A phenylalanine on a loop near the N-terminus stood out in this site on a cystatin-2-like protein from Myliobatiformes, the stingrays and their relatives. The site also included hydrophobic strand residues, several acidic side chains and a loop tryptophan.

Target sequence: MDRVLVLVVLLGAAAAAAEEERPPFLLGGLSPVPTDDPEVVNAIRVAEENFNRRSNDVSYTAVYNVTSAQIQVVEGLMYHLNLELRTTVCRKNEPDLRNCPFHQDPQHAKRMTCRFKVWYRPWVGPMEVNESQCTGVLK

Starting minibinder, 72 residues: GKELSYEEMMELAEEEIREVLEEAEEGDDPEGEAFRRFVRLFEEYGFDIMEFRKALKEMQRRFAEELRRRRQ

Folding the sequences together gives this model.
């Protein structure tokens, strides 16, 4: 009990760091949002699915890195995502794509930098890609 | 600064949204109008985006439960 009590007190003191103050949002303005936010994670999933649906590649392409995420209040919520995508060793038609390794062979690894706008109107339905633009190096 | 607490804002917003939903007519977009009013209230009173998103999620939860009750 004594050692547990001391440990709890020390951990509590370390967790007392002040939170950063955030400015009020403005309609139409872009606000940064953590890339691990649950709605951002879902928007990234929607973007990844959209890319693979439109791609002519038989290989599944996954998000390698999330560079930034921002949210915009419009008619609903618009998620602005900057993503790096890379091809995986999996084919698109495989039943489980959650843990596909990226290609290790640079000759077959395709890399893209993409910007997605993912629109979420809760009263309409699930998130959907509103706009996307990708630039890539096929090397 | 904020003139109302988060809890006071939620109560005000819930009342306004309920009025929009109850007064809706055929061809209206009551959910869209409710969202617009919700945005206006939180923006006007100086809330940040994370507070707004938290509030939106909670309000959707409250009205989803009410809609289930009305369909019985």
């Amino acid at each position: 009990m004594d050692r547990v009590l001391v440990l709890v007190v020390l951990l509590g003191a370390a967790a007392a760091a002040a939170e950063e103050e955030r400015p009020p949002f403005l309609l139409g303005g872009l606000s940064p949002v953590p890339t691990d936010d649950p709605e951002v994670v879902n928007a990234i999933r929607v973007a990844e699915e959209n890319f693979n649906r439109r791609s002519n590649d038989v290989s599944y392409t996954a998000v390698y890195n999330v560079t930034s995420a921002q949210i915009q209040v419009v008619e609903g919520l618009m998620y602005h995502l900057n993503l790096e995508l890379r091809t995986t060793v999996c084919r698109k038609n495989e039943p489980d794509l959650r843990n596909c390794p990226f290609h290790q062979d640079p000759q077959h690894a395709k890399r893209m930098t993409c910007r997605f706008k993912v629109w979420y109107r809760p009263w309409v339905g699930p998130m959907e890609v509103n706009e996307s633009q990708c630039t890539g190096v096929l090397k | 600064g904020k003139e109302l607490s988060y809890e006071e804002m939620m109560e005000l917003a819930e009342e306004e949204i309920r009025e929009v939903l109850e007064e809706a007519e055929e061809g209206d977009d009551p959910e869209g109008e409710a969202f617009r009013r919700f945005v206006r209230l939180f923006e006007e009173y100086g809330f940040d985006i994370m507070e707004f998103r938290k509030a939106l999620k909670e309000m959707q939860r409250r009205f989803a439960e009410e809609l289930r009750r009305r369909r019985q």

Nothing was measured at the bench; all structures and outcomes here were computed predictions. Each design was made from, and compared with, the best so far, called the working design.

The first design combined D29→Y + F52→E. Binder D29, in a loop, only grazed target W123, while F52 in helix 3 rested against target F25 and V73. In the prediction, the pair seemed to hurt binding. The binder docked differently, and neither new residue held a steady contact. A carboxylate was probably a poor match for two nonpolar partners. The starting sequence remained the working design.

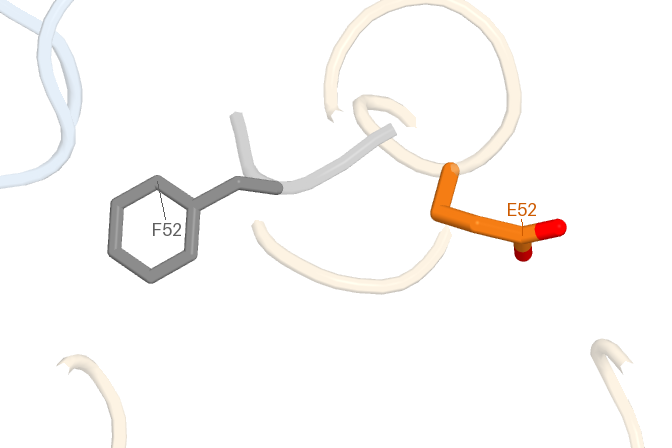
F52→E with the old binder laid onto the new pose, the old side chain gray and the new orange; target residues, blue in other close-ups, lie too far away to be drawn. Throughout, dashed lines are the polar contacts of just the one model drawn; the text goes by what most predictions agree on, which may be fewer bonds.

Next came D48→A + F52→Y. Binder D48, in the loop before helix 3, lay against target R22, and F52 touched target F25 and V73. With these changes, the binder was expected to bind far less avidly. No reliable pose emerged, so contacts could not explain the loss, and neither change was kept.

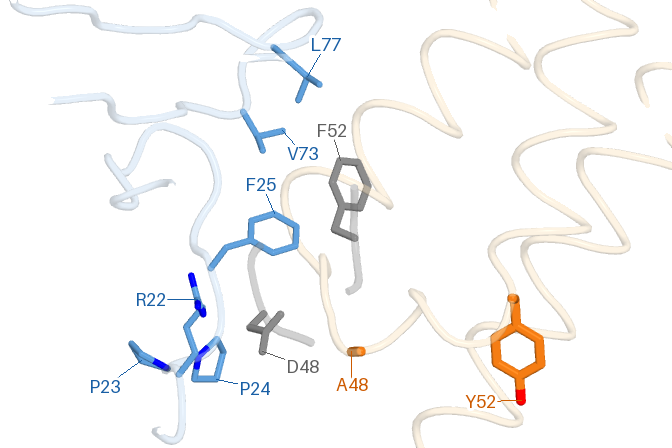
D48→A + F52→Y laid onto the earlier pose, with target R22, F25, V73 and L77.

D48→W + I49→M altered the same neighbour of target R22 along with binder I49, which contacted target F25, S31 and I71 from helix 3. This mutant was predicted to bind much less avidly than the working design and was dropped. Its placement was too uncertain to show whether the bulky indole or the flexible methionine was responsible.

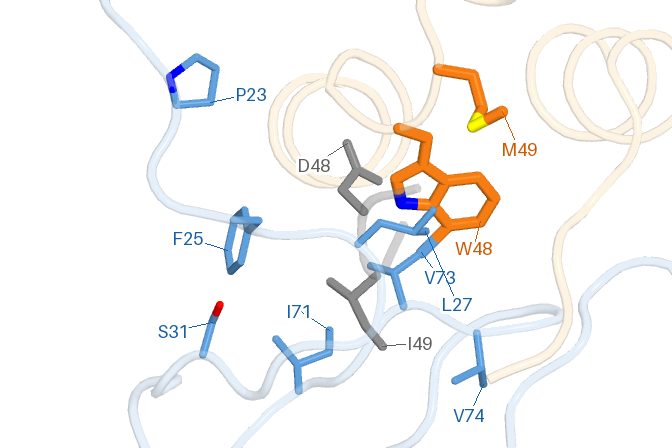
D48→W + I49→M, with target P23, F25, S31, I71 and V73.

In I49→P + R53→F, the isoleucine beside target F25, S31 and I71 was replaced together with a helix 3 arginine that touched target I71 and formed salt bridges to D37 and E39. The modelled complex appeared far less stable. P49 retained target F25 and S31, and F53 reached L77 and Y79, but the binder shifted and its F47 lost a backbone hydrogen bond to target F25. Putting an uncharged ring against two carboxylates was probably costly. The pair was discarded.

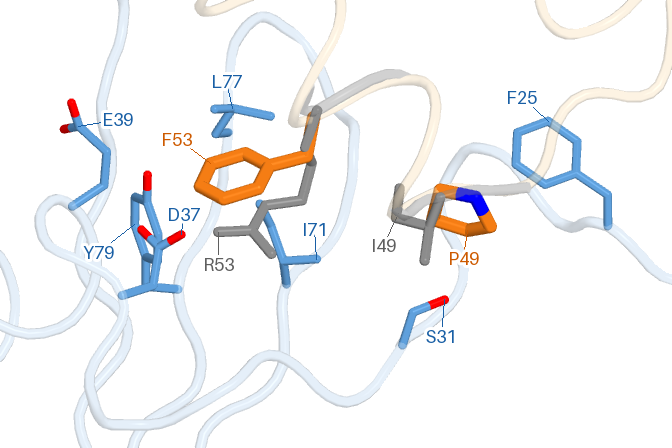
I49→P + R53→F, the old binder laid onto the new pose, with target F25, S31, D37, E39 and Y79.

V39→W + I49→Y enlarged two binder residues: V39 in helix 2, against target F25 and V73, and I49, against target F25, S31 and I71. Predicted affinity fell. W39 reached target V74, E75 and W123, and Y49 hydrogen-bonded to the backbone of target P32, but both left F25. The rings may have pushed the binder out of its earlier fit, and they were not retained.

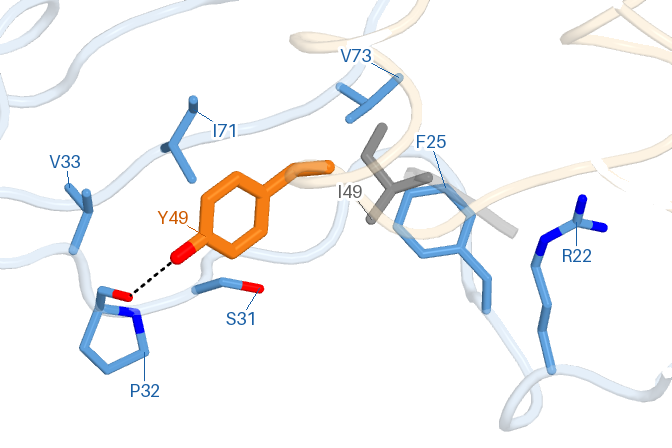
I49→Y, with target F25, S31, P32, V33 and I71.

F35→N + F42→W changed two rings in helix 2. F35 lay across target V73, E75, G76 and W123, and F42 met target F25. The pair seemed neutral for predicted binding. In a shifted pose, N35 kept only target W123 while W42 met V73, so the larger ring may have compensated for the missing one. The working design stood.

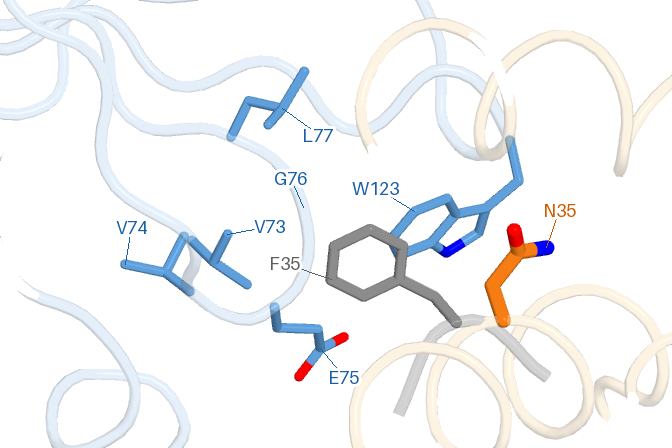
F35→N, with target V73, E75, G76 and W123.

F47→Y + I49→P involved the binder loop residue whose backbone bonded to target F25, and the isoleucine touching target F25, S31 and I71. The binder was expected to bind about as before. Y47 had no lasting contact, but as the binder shifted, P49 settled against target S31, I71, Q72 and V73. Proline was thus tolerable in this pairing, which cast suspicion on R53→F in the earlier one. Neither change was adopted.

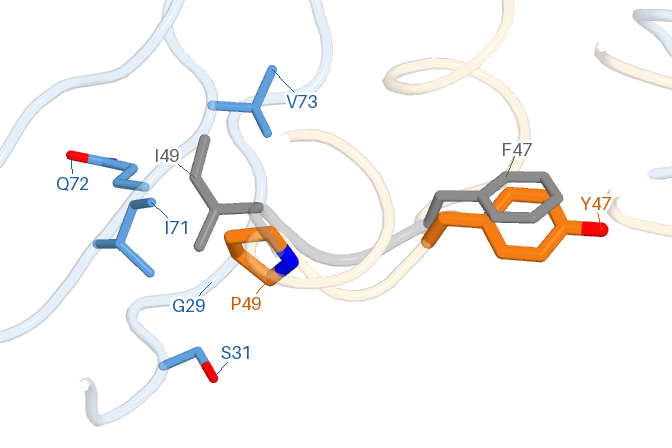
F47→Y + I49→P, the old binder laid onto the new pose, with target S31, I71, Q72 and V73.

G32→I + R53→H replaced a helix 2 glycine that brushed target W123 and the arginine paired with target D37 and E39. The mutant was predicted to bind less avidly than the working design. I32 contacted target E75 and W123, and H53 hydrogen-bonded to target Y79, but the arginine's salt bridges were gone. A shorter, mostly neutral histidine probably served the acidic patch less well, and the design was set aside.

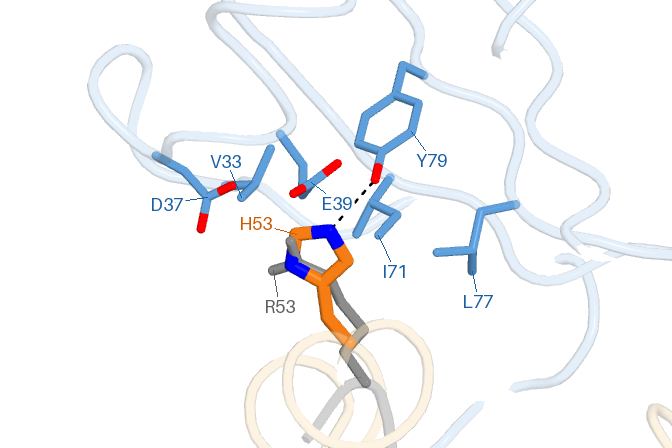
R53→H, with target D37, E39, I71, L77 and Y79.

E31→A + Q60→L exchanged two polar residues, E31 in helix 2 against target W123 and Q60 in helix 3 against target P122. The computed complex appeared more stable. Both new residues kept those partners, and binder R53 gained contact with target L77. Nonpolar side chains plausibly cost less to bury against tryptophan and proline, although neither change was tested alone. This became the working design.

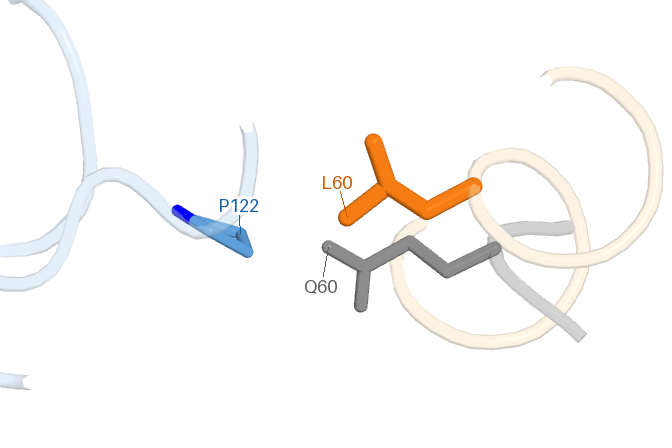
Q60→L, with target P122.

D48→S + M50→H changed two binder residues that leaned on target R22, one in the loop and one in helix 3. Modelled affinity dropped. S48 only skimmed target F25, and H50 found no steady partner. Releasing target R22 may have loosened this edge of the interface, and the changes were left behind.

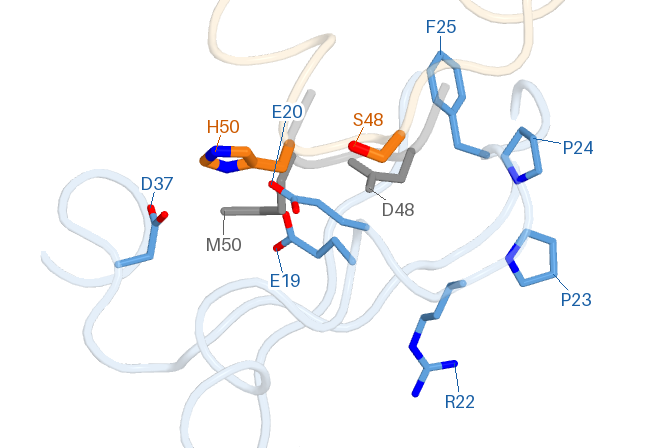
D48→S + M50→H, with target R22, P23, P24 and F25.

F35→Y + F52→V altered the ring lying on target V73, E75, G76 and W123 and the ring touching target F25 and V73. The computed effect seemed neutral. Y35 formed hydrogen bonds to the backbone of target V74 and G76, while V52 kept F25 but lost V73. Gain and loss may have cancelled, and the working design stayed.

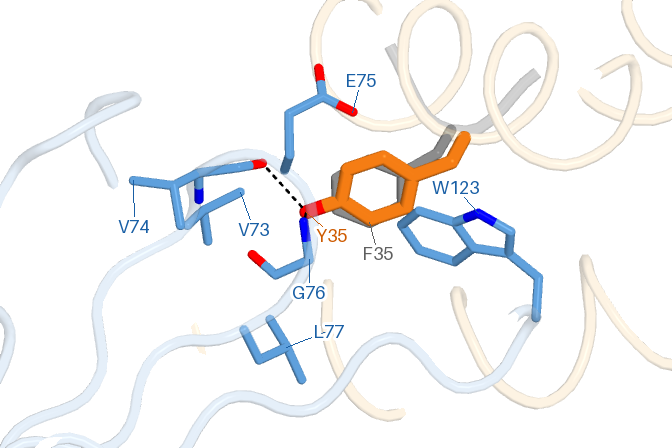
F35→Y, with target V74, E75, G76 and W123.

F35→Y + I49→Q paired the same change beside target W123 with an amide in place of the isoleucine on target F25, S31 and I71. The binder was expected to bind much less avidly, and no dependable pose was found. Since Y35 had just been tolerated, polar glutamine in a largely hydrophobic spot was the likelier cause. The design was rejected.

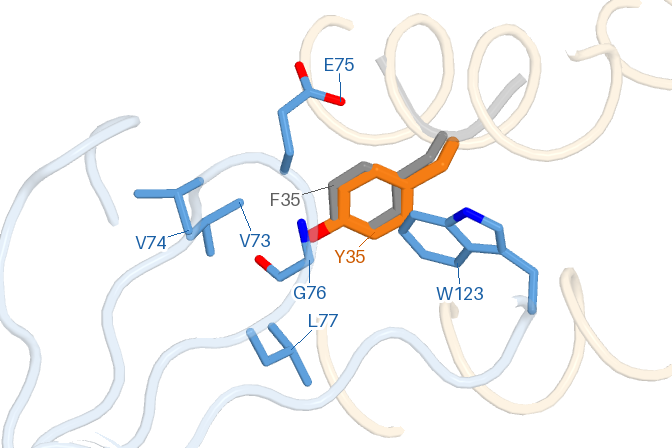
F35→Y laid onto the earlier pose, with target V73, E75, G76 and W123.

F35→V + E43→A shortened two helix 2 residues. F35 spanned target V73, E75, G76 and W123; E43 lay along target F25, L26 and L27 and hydrogen-bonded to the L27 backbone. The mutant was predicted to bind less avidly. The pose moved, leaving V35 with only target W123 and A43 with only F25. Reduced packing on both loops was a plausible reason, and the pair was not kept.

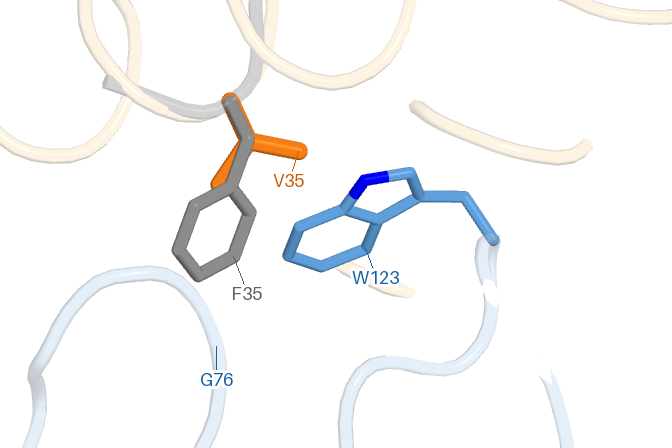
F35→V, the old binder laid onto the new pose, with target G76 and W123.

F35→M + E43→Q made more conservative changes to those residues, which faced the target loops bearing G76 and L27 respectively. The modelled complex appeared far less stable than the working design. M35 held target G76 and W123, Q43 scarcely reached L26 and L27, and the shifted binder lost the bond from its F47 to target F25. That may have contributed, though the contacts did not clearly explain so large a loss. The design was dropped.

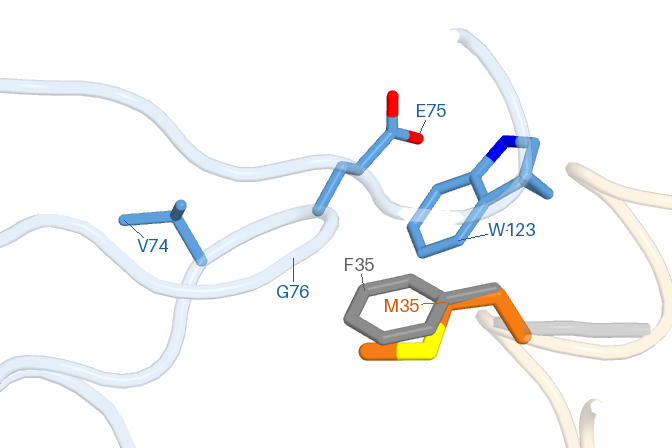
F35→M, the old binder laid onto the new pose, with target V74, E75, G76 and W123.

F35→W + M50→F enlarged the ring on target V73, E75, G76 and W123 and replaced the methionine beside target R22. Predicted affinity held steady. W35 hydrogen-bonded to the backbone of target V74 and reached L77, while F50 added target V33 and P34. There was apparently room for bigger rings but little to gain from them, and the working design was unchanged.

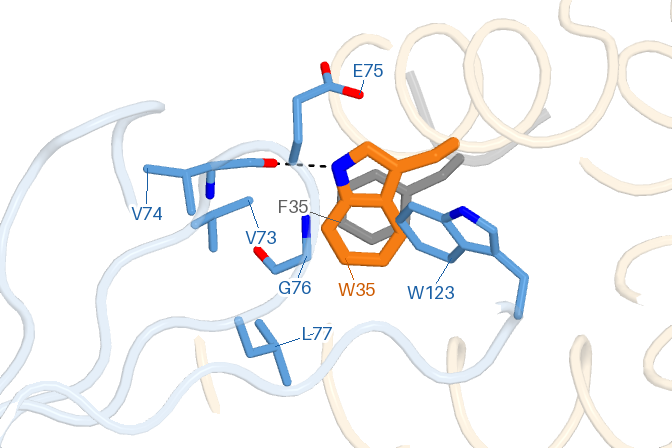
F35→W, with target V74, E75, G76, L77 and W123.

V39→A + E43→S trimmed the valine against target F25 and V73 and the glutamate along target F25, L26 and L27. In the prediction, the pair seemed to help binding. A39 made only glancing contacts, but S43 hydrogen-bonded to the backbone of target F25, and binder R40 came to rest on target L27. Together, the smaller side chains may have let that loop sit closer to helix 2. Both entered the working design.

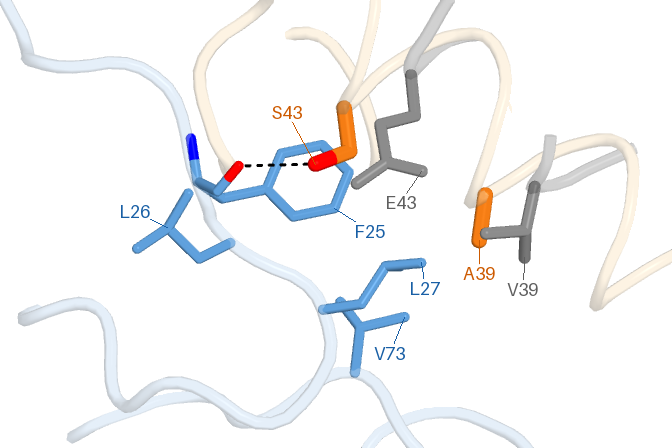
V39→A + E43→S, with target F25, L26, L27 and V73.

F35→S + R71→W replaced the ring now on target V73, G76 and W123 and a helix 3 arginine hydrogen-bonded to the target W123 backbone. The binder was expected to bind far less avidly. S35 touched only target W123, W71 had no stable contact, and the pose shifted, breaking the bond from binder S43 to target F25. Weakening two holds around target W123 at once probably unseated the binder. Neither change was carried forward.

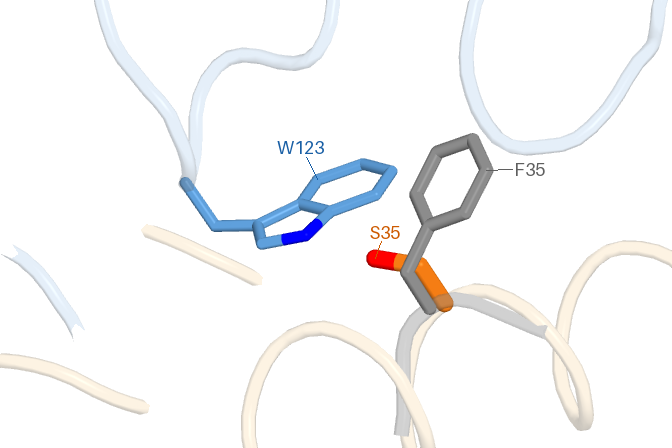
F35→S, the old binder laid onto the new pose, with target W123.

The best design overall carried E31→A + V39→A + E43→S + Q60→L. It was predicted to bind far better than the starting binder, with a confidently modelled interface.

Final sequence: GKELSYEEMMELAEEEIREVLEEAEEGDDPAGEAFRRFARLFSEYGFDIMEFRKALKEMLRRFAEELRRRRQ

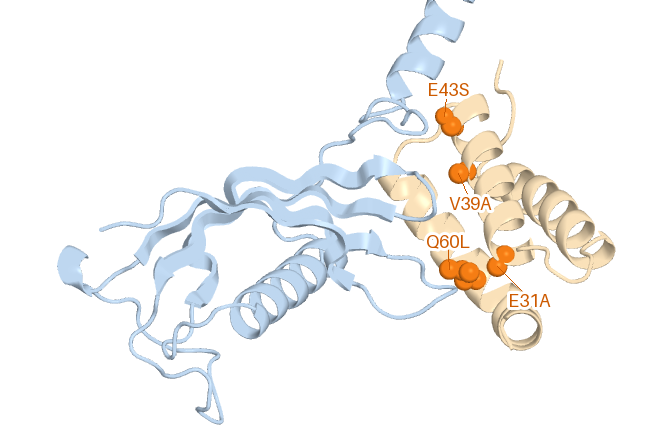
The whole final complex, with the target pale blue, the binder pale orange and the side chains that differ from the start as orange spheres.

The predictions favored a binder that surrounded target F25 with hydrophobic side chains, supplied by binder F42, I49 and F52, and bonded to its backbone through binder S43 and F47. Binder I49, F52 and L56 extended this nonpolar surface over target I71, V73 and L77. Arginine suited binder position 53, facing target D37 and E39, and an aromatic ring suited position 35, beside target G76 and W123. The gains came in pairs: alanine at 31 with leucine at 60 against target W123 and P122, and alanine at 39 with serine at 43 beside the target F25 loop.

The predictions disfavored designs that replaced binder D48 or R53, put glutamine, methionine or tyrosine at 49, or put glutamate or tyrosine at 52. Removing the ring at 35 was tolerated only alongside F42→W. Because every change had a partner, these preferences remained inferences. Added bulk often made new contacts without improving predicted binding, whereas modest side chains that preserved the pose fared best.